# Editing a minibinder against a DUF4276 family protein

The target was a DUF4276 family protein from the Terrabacteria group, or possibly one domain of it: MSPVRIYVEGGGDGRVGKSEVRKGFQEFFREFADVMPAVIPCGGRNQAYDDFRTALRKHPEAFVILLVDAEGPVLGDVSCRAYLKSREKWDLRDVDEDQVHLMVQAVEAWLIADPDAIAAFYGNGVNMNAIPTTRNPEDIPKDTLKSSLDNAGKHTQKRGYHEINHCPKILAAIRAAVVRERCAHCKALFDVLCRIVGIAKLPTAT

The starting design was a helical minibinder of 72 residues: SDDEYENLSREEMENRARQLNVRIILLAANGLATPETIERLERKLREARRSKDLPDMRKQVAELRRMINALA

Here is the predicted structure of the unmutated complex.
């Protein structure tokens, strides 16, 4: 029984895509192997919200988390609940702020945060000049993140960035320690996970 | 923040209290607090949920949340 349940946007409406997203996040969370979160890919963001709401009732012994793409910039100190209230009209007042997290501006920000993993994934022919390495990944719009990945990989055997096929595999390969140093909302999620499961400190990236 | 619970209904405060109960369960399961501390947290949660005065319930749940966060 997992102490944490994460309802995540992703995987499309098909069983295979959801299975791949689950595997990708499980590898991304490998630092929690002894207390691995249950990752539930829900497809679209409205389904993730609905399943999260259901889980709050059906899993009273688990810490339940909603994790979705922001789909835009999260400016200043706006909380994830306030952001989603404004954007999606989701009323989350009865849910603790530690239960609501964003991939800012999309999960692809986490993918590009570890350029070494991108280079290894695409291999021979990769164009690493297409990957922004000096910008805050959370400032990069979703379409730009995707085109950066596509341009990096388009002359490789993988022929660019194919979200359904590649996102889960890259997610499995990136180092969460590197990602959370560059992506504040990833750091916030990991801080919550550590607090809930009783891990005092995770390794820093070097 | 302390004003996070301002204007929450009784039902909404009950949802908040249920999530704090989950956190107490996990503190106990992970050995992050003594049995004595867990019993104290459980008593405070019951007292908060029994309060007939909604502003008082909000204050008690806010205090409990701070206590739980300090243990993590």
């Amino acid at each position: 029984m997992s102490p944490v349940r994460i309802y995540v946007e992703g995987g499309g409406d098909g069983r295979v895509g959801k299975s791949e997203v689950r595997k990708g996040f499980q590898e991304f969370f490998r630092e929690f192997a002894d207390v691995m979160p249950a990752v539930i890919p829900c497809g679209g963001r409205n389904q993730a919200y609905d399943d999260f709401r259901t889980a709050l009732r059906k899993h009273p012994e688990a810490f339940v988390i909603l994790l979705v793409d922001a789909e835009g910039p999260v400016l200043g100190d706006v909380s994830c609940r306030a952001y989603l209230k404004s954007r999606e009209k989701w009323d989350l007042r009865d849910v603790d702020e530690d239960q609501v997290h964003l991939m800012v501006q999309a999960v692809e920000a986490w993918l590009i945060a570890d350029p070494d993993a991108i280079a290894a994934f695409y291999g021979n022919g990769v164009n690493m000049n297409a990957i922004p390495t000096t910008r805050n990944p959370e400032d990069i719009p979703k379409d730009t993140l995707k085109s950066s990945l596509d341009n990096a990989g388009k002359h490789t055997q993988k022929r660019g960035y194919h979200e359904i096929n590649h996102c889960p595999k890259i997610l499995a390969a990136i180092r969460a320690a590197v990602v959370r140093e560059r992506c504040a909302h990833c750091k916030a999620l990991f801080d919550v996970l550590c607090r809930i499961v009783g891990i005092a400190k995770l390794p820093t990236a070097t | 923040s302390d004003d996070e619970y301002e204007n929450l209904s009784r039902e909404e405060m009950e949802n908040r209290a249920r999530q704090l109960n989950v956190r107490i369960i996990l503190l106990a399961a992970n050995g992050l607090a003594t049995p004595e501390t867990i019993e104290r947290l459980e008593r405070k949660l019951r007292e908060a949920r029994r309060s007939k005065d909604l502003p008082d319930m909000r204050k008690q749940v806010a205090e409990l949340r701070r206590m739980i966060n300090a243990l993590a």

All structures and binding effects described here were predicted by computer, and none was measured in a laboratory.

On one side of the target's site, a loop carrying Asp91, Arg93, Asp94, Val95 and Asp96 led into a helix with Glu97, Asp98 and Gln99, forming a mostly acidic surface near Arg81. On the other side lay the nonpolar Pro3, Ala62, Phe63 and Ile196. The binder's second helix spanned both areas, while its fourth helix offered Arg65 to the target's Asp96 and Glu97.

## 1. Arginine in place of Glu12

With arginine in place of the binder's Glu12, in the second helix, predicted affinity for the target was reduced. The glutamate had formed a salt bridge with target Arg93 while sitting near the like charge of Asp91. Arginine paired with the target's Asp91 and Asp94, but came close to its Arg53 and Arg93. Neighboring binder residues also lost hydrogen bonds to the loop. Among such mixed charges, the reversal probably traded one repulsion for another.

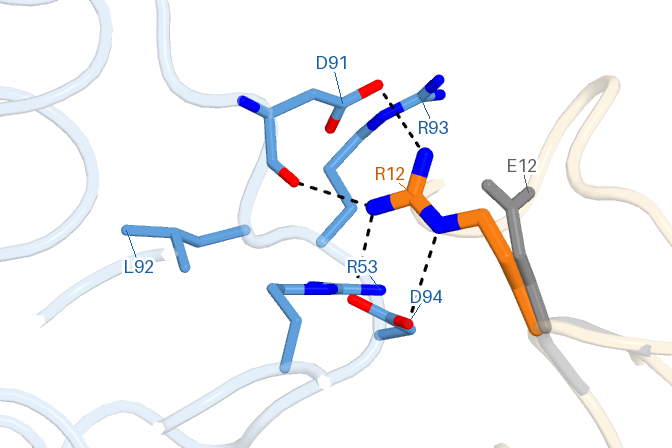
Arginine in place of Glu12 near target Asp91, Arg93 and Asp94, with the old binder laid onto the new pose, the old side chain gray, the new one orange and target residues blue. These views use one predicted model apiece and draw its polar contacts as dashes; the discussion ignores those that don't recur across predictions.

## 2. Serine in place of Asn15, lysine in place of Gln19

With serine at binder position 15 and lysine at 19, modelled binding was far worse than that of the best design so far. In the second helix, Asn15 had hydrogen-bonded to target Asp94, and Gln19 to target Gln99. The candidate could not be placed reliably on the target, and neither edit could be blamed alone.

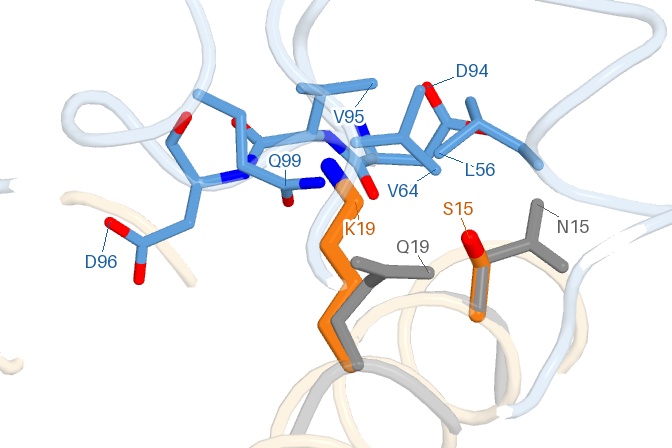
Serine in place of Asn15 and lysine in place of Gln19, laid onto the earlier pose near target Asp94, Asp96 and Gln99.

## 3. Asparagine in place of Arg16, glutamate in place of Arg23

The computed interface with asparagine at 16 and glutamate at 23 was likely far poorer than the starting one. Binder Arg16 had hydrogen-bonded to the backbone of target Arg93 and Val95, while binder Arg23 had rested against target Phe63 and Ile196. No dependable binding arrangement emerged. Removing two positive charges and adding a negative one may have made the helix a poor match for the acidic surface.

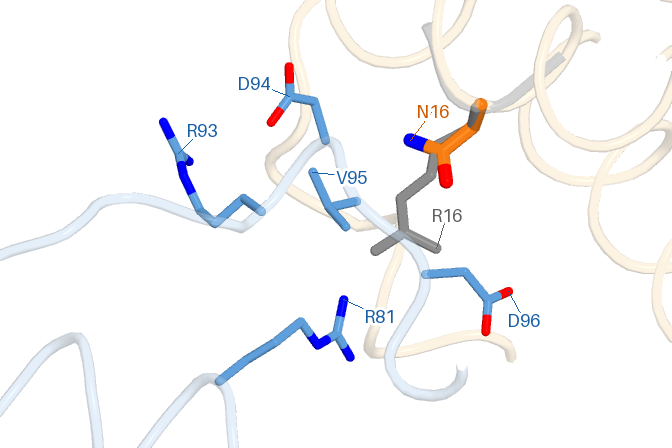
Asparagine in place of Arg16, laid onto the earlier pose beside target Arg93 through Asp96.

## 4. Aspartate in place of Arg16, valine in place of Leu26, tyrosine in place of Ala72

After the binder received aspartate at 16, valine at 26 and tyrosine at 72, its expected affinity was much lower. The edits touched widely separated contacts: Arg16 with the target's loop, Leu26 with target Pro3, and the terminal Ala72 with target Arg195. An acid facing the acidic loop was a plausible culprit, but the complex was too uncertain to interpret.

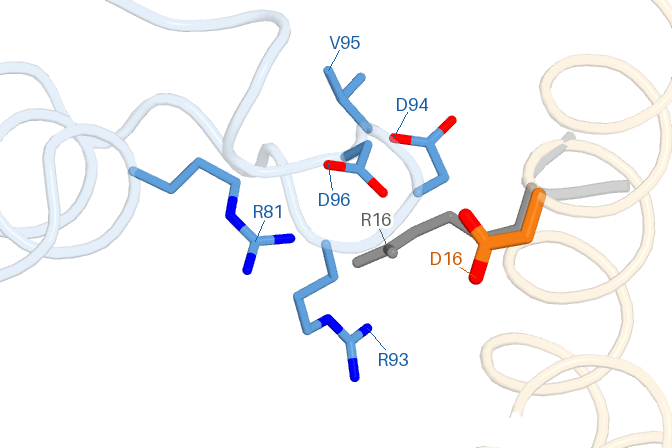
Aspartate in place of Arg16, superimposed on the earlier pose near target Arg81, Asp94 and Asp96.

## 5. Tyrosine in place of Leu8

This candidate carried tyrosine in place of Leu8, and its predicted binding was weaker than that of the best design so far. The leucine, in the loop between the binder's first two helices, had leaned on target Arg93. Tyrosine kept that contact and added a hydrogen bond to the same residue's backbone. Despite other gains nearby, binder Glu4 lost its salt bridge to target Arg81, and binder Arg16 its hydrogen bond to target Val95. Accommodating the ring may have cost more than it returned.

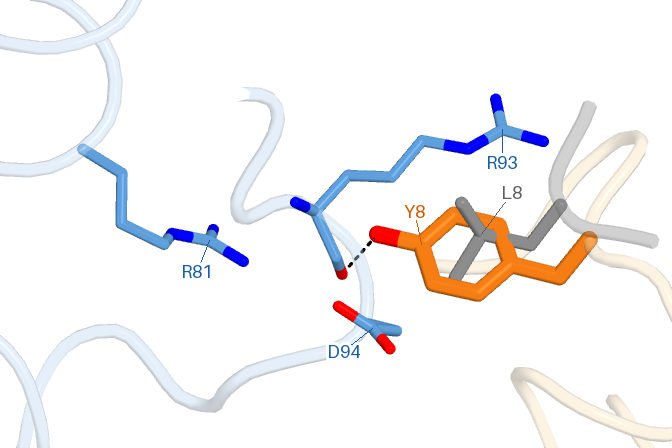
Tyrosine in place of Leu8 beside target Arg81, Arg93 and Asp94.

## 6. Aspartate in place of Glu4, leucine in place of Gln19, phenylalanine in place of Val22

Computed affinity with aspartate at 4, leucine at 19 and phenylalanine at 22 fell sharply. Binder Glu4 had paired with target Arg81, Gln19 had hydrogen-bonded to target Gln99, and Val22 had nestled against target Glu61, Ala62 and Phe63. A shorter acid, a lost amide or a bulky ring could each have hurt, and there was no trustworthy pose to help distinguish them.

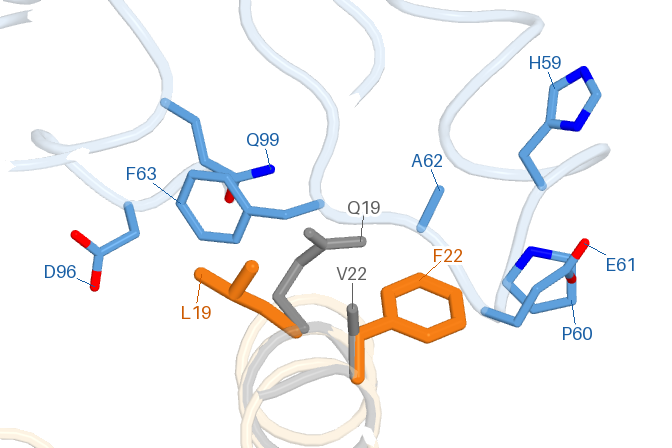
Phenylalanine in place of Val22 and leucine in place of Gln19, laid onto the earlier pose near target Glu61, Ala62, Phe63 and Gln99.

## 7. Aspartate in place of Asn7, glutamine in place of Glu12

With aspartate at 7 and glutamine at 12, modelled binding was better than that of the starting design. Binder Asn7 had only grazed target Arg93, and the aspartate made no lasting contact. Gln12 still lay against target Asp94, giving up both the salt bridge with target Arg93 and the unfavorable approach to Asp91. Binder Arg16 also gained a salt bridge to target Asp96. A neutral side chain of glutamate's length may have suited these mixed charges, although the edits were not tested separately. Both were carried forward.

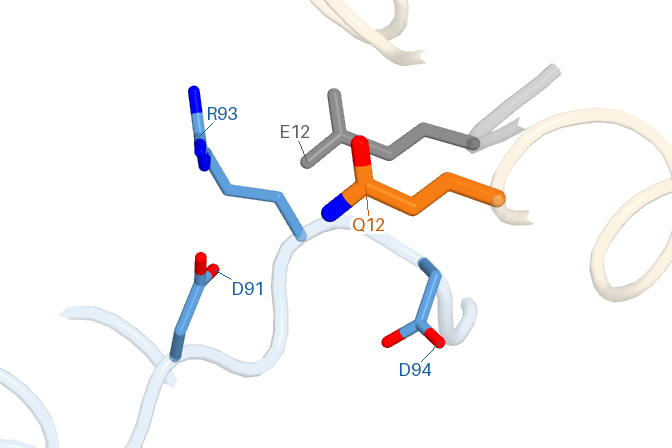
Glutamine in place of Glu12 beside target Asp91, Arg93 and Asp94.

## 8. Glutamine in place of Arg16

The predicted interface with glutamine in place of Arg16 was likely much worse than that of the new best design so far. The arginine had engaged the target's loop by hydrogen-bonding to the Arg93 backbone, lying along Asp94 and Val95, and pairing with Asp96. With glutamine, the binder found no convincing position. This single edit suggested that a polar group could not substitute for arginine's charge and reach.

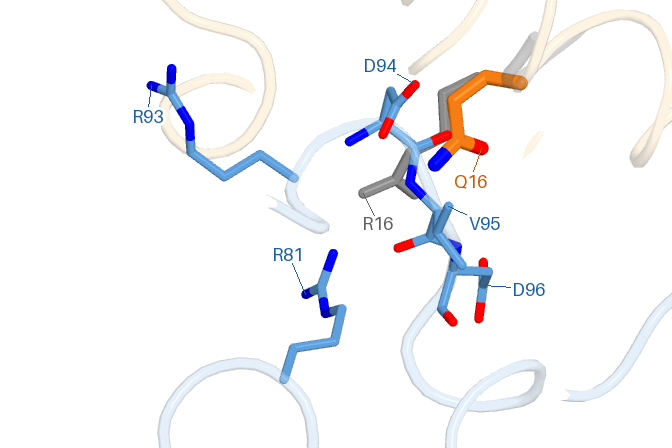
Glutamine in place of Arg16 near target Arg81 and Arg93 through Asp96.

## 9. Tyrosine in place of Asn15

With tyrosine in place of the binder's Asn15, expected affinity was far lower. The small asparagine had sat against target Asp94 and hydrogen-bonded to it. A large aromatic ring may not have fitted so close to the loop, though the candidate's placement was too doubtful to confirm crowding.

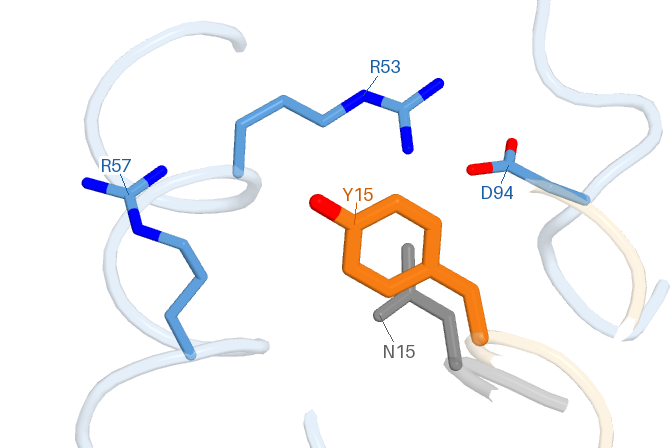
Tyrosine in place of Asn15 near target Arg53, Arg57 and Asp94.

## 10. Asparagine in place of Gln12

This candidate had asparagine in place of the binder's new Gln12, and its computed binding was far weaker than that of the best design so far. The side chain kept its amide and lost one methylene group. Both versions touched target Asp94, and binder Arg65 even gained a salt bridge to target Asp98. The contacts did not explain the drop.

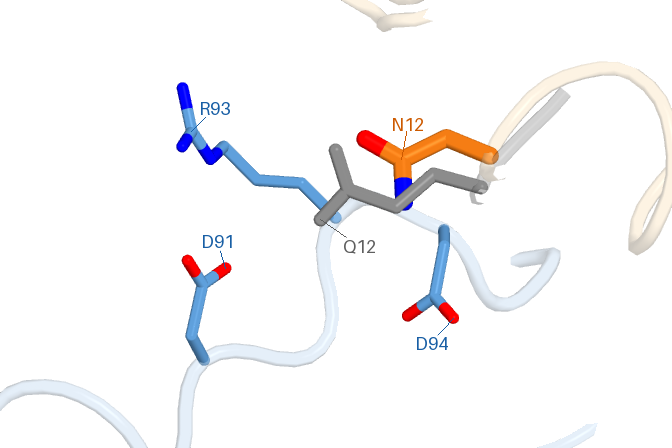
Asparagine in place of Gln12 beside target Asp91, Arg93 and Asp94.

## 11. Tyrosine in place of Arg16

Predicted affinity with tyrosine in place of the binder's Arg16 was greatly reduced. Tyrosine rested on target Asp96 and hydrogen-bonded to it, but could not reproduce the salt bridge. The contacts with target Arg93, Asp94 and Val95 disappeared as well. Holding one residue was apparently a poor exchange for lying along the loop.

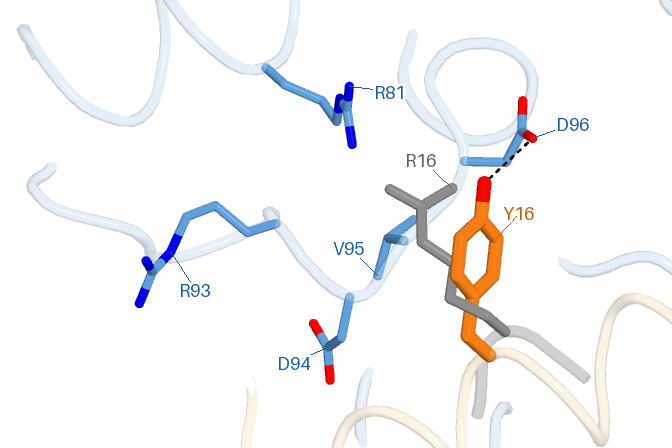
Tyrosine in place of Arg16 beside target Arg93, Asp94, Val95 and Asp96.

## 12. Glutamate in place of Arg16, leucine in place of Asn30, methionine in place of Leu32

With glutamate at 16, leucine at 30 and methionine at 32, modelled binding was far worse than that of the best design so far. Binder Asn30 had hydrogen-bonded to the backbone of target Val197, which a leucine side chain cannot do, and binder Leu32 had touched target Gly198. No credible complex was obtained. Given the earlier losses at position 16, the charge reversal alone might have been enough.

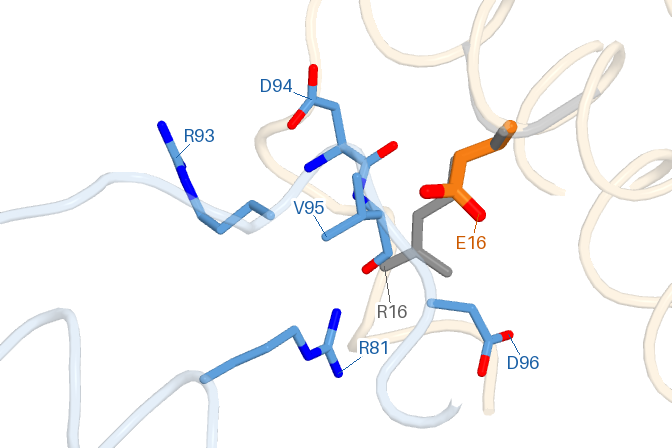
Glutamate in place of Arg16, overlaid on the earlier pose near target Arg81, Asp94 and Asp96.

## 13. Arginine in place of Asn69

The computed interface with arginine in place of Asn69 was likely better than that of the best design so far. The asparagine, in the binder's fourth helix, had no consistent partner on the target. Arginine reached target Asp98 and formed a salt bridge, despite approaching the positive Arg195.

Binder Arg23 also paired with target Asp98, and binder Gln19 moved its hydrogen bonding from target Gln99 to the backbone of Asp94 and Asp96. A long, positive side chain seemed to help the binder make fuller use of the acidic surface. The edit was kept.

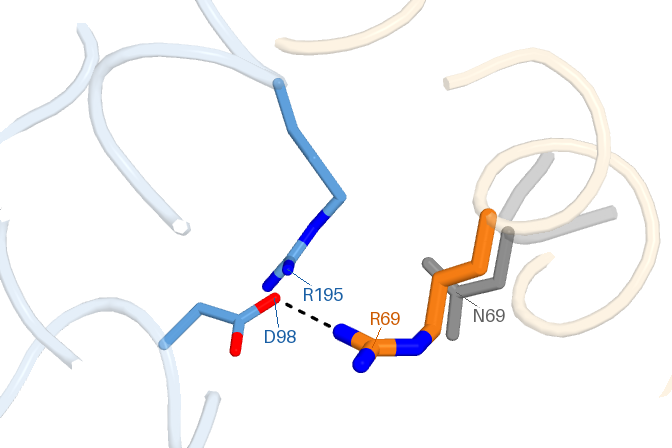
Arginine in place of Asn69 near target Asp98 and Arg195.

## 14. Serine in place of Asn15, proline in place of Val22, lysine in place of Ile25

After the second helix received serine at 15, proline at 22 and lysine at 25, predicted affinity was higher. Ser15 hydrogen-bonded to the backbone of target Asp94, the residue asparagine had also engaged. Pro22 kept valine's contacts with target Ala62 and Phe63 but not Pro60, and position 25 had no steady partner before or after.

Elsewhere, binder Gln19 met target Leu56, Arg23 paired with target Asp96, and Leu26 reached target Ile196. Binder Arg16 lost its salt bridge to target Asp96, and Leu32 loosened from target Gly198. Proline usually strains a helix, but here it may have changed how the helix settled, although no edit could be credited alone. All three were carried forward. Serine's presence here also hinted that lysine had been the trouble in candidate 2.

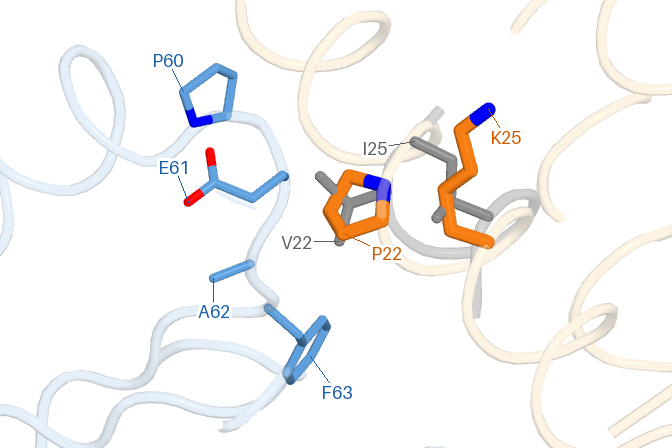
Proline in place of Val22 and lysine in place of Ile25, with target Pro60 through Phe63.

## 15. Arginine in place of Leu32

This candidate put arginine in place of Leu32, and its expected binding was on par with that of the best design so far. In this binder loop, either side chain merely brushed target Gly198. Binder Asn30 gained contact with that glycine, while binder Leu26 lost touch with target Ile196. The position seemed peripheral, and leucine stayed.

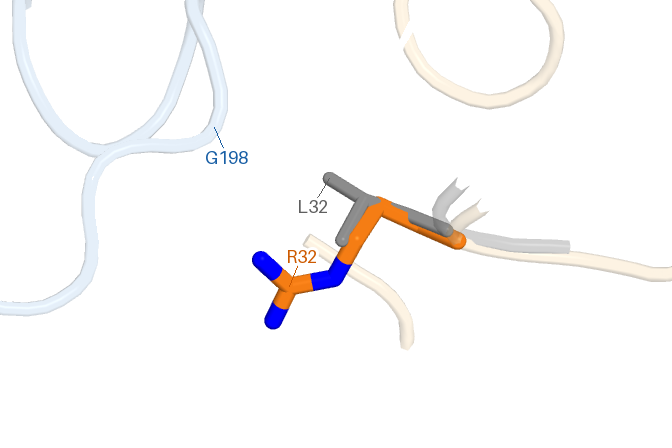
Arginine in place of Leu32 near target Gly198.

## 16. Proline in place of Ala72

Modelled affinity with proline in place of the binder's last residue, Ala72, was essentially unchanged. Alanine had rested on target Arg195, which proline only skimmed. Binder Arg23 lost contacts with target Asp96 and Ile196, and Asn30 its hydrogen bond to target Val197, while Leu32 settled back onto target Gly198. The losses made little apparent difference, and the edit was not kept.

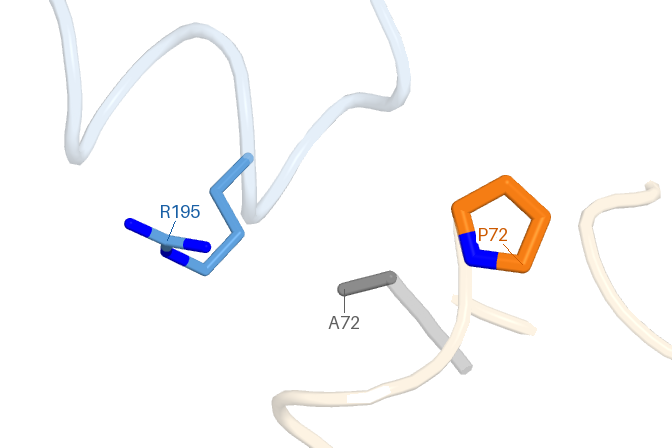
Proline in place of Ala72 beside target Arg195.

## 17. Methionine in place of Leu26, aspartate in place of Asn30, valine in place of Leu32

With methionine at 26, aspartate at 30 and valine at 32, predicted binding was far worse than that of the best design so far. Met26 kept leucine's contacts with target Pro3 and Ile196 and added Val197. Asp30 hydrogen-bonded to the backbone of target Gly198 instead of Val197, Val32 made no stable contact, and binder Gln19 parted from target Leu56. Placing a charge beside a nonpolar patch may have been costly, but these modest shifts did not clearly account for so large a loss.

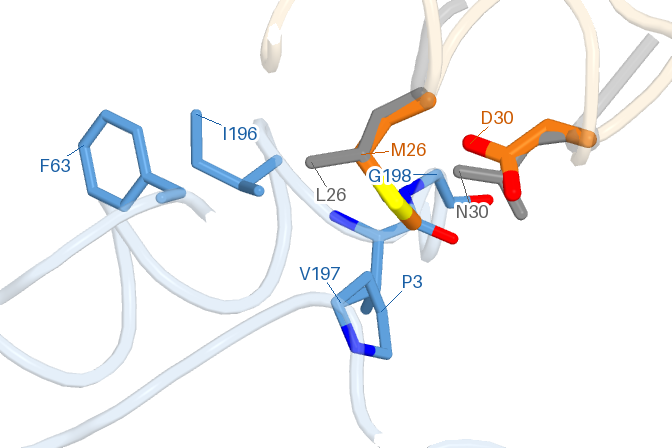
Methionine in place of Leu26 and aspartate in place of Asn30 near target Pro3, Ile196, Val197 and Gly198.

## What this target wants from a binder

The best design overall was candidate 14: SDDEYEDLSREQMESRARQLNPRIKLLAANGLATPETIERLERKLREARRSKDLPDMRKQVAELRRMIRALA

It differed from the start by Asp7, Gln12, Ser15, Pro22, Lys25 and Arg69. Its predicted binding was far better, and its interface was modelled with confidence.

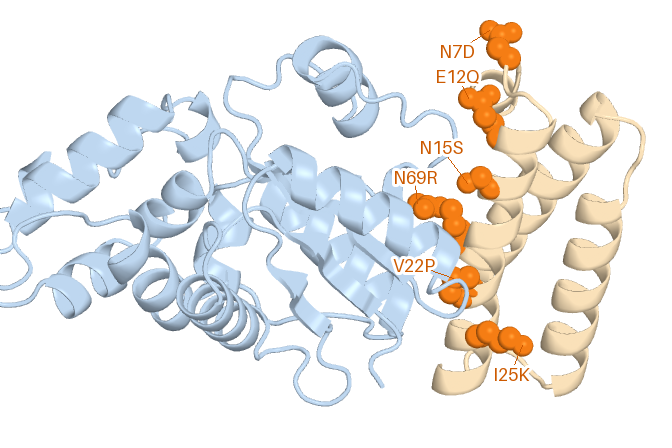
The final complex, with the target pale blue, the binder pale orange and side chains that differ from the start shown as orange spheres.

The predictions favored arginines facing the target's acidic stretch. Binder Arg16 lay along the loop from target Arg93 to Asp96, and every candidate that replaced it fared far worse. Binder Arg23, Arg65 and Arg69 supplied salt bridges across target Asp96, Glu97 and Asp98, with Arg69 the only gain traced to a single edit.

Around Arg16, the predictions favored neutral polar side chains of particular sizes: glutamine at 12, a small serine or asparagine at 15, and glutamine at 19, though that position was only changed alongside others. Toward the nonpolar patch, the favored designs had a compact valine or proline at 22 and leucine at 26, followed by Asn30 bonding to the target's backbone. Binder positions 32 and 72 each tolerated a substitution without benefit.

Besides replacing Arg16, the clearest things to avoid in these predictions were tyrosine at binder positions 8 or 15 and arginine or asparagine at 12. Several of those edits added contacts and still weakened predicted binding, so a new contact was worth judging only together with the rest of the interface.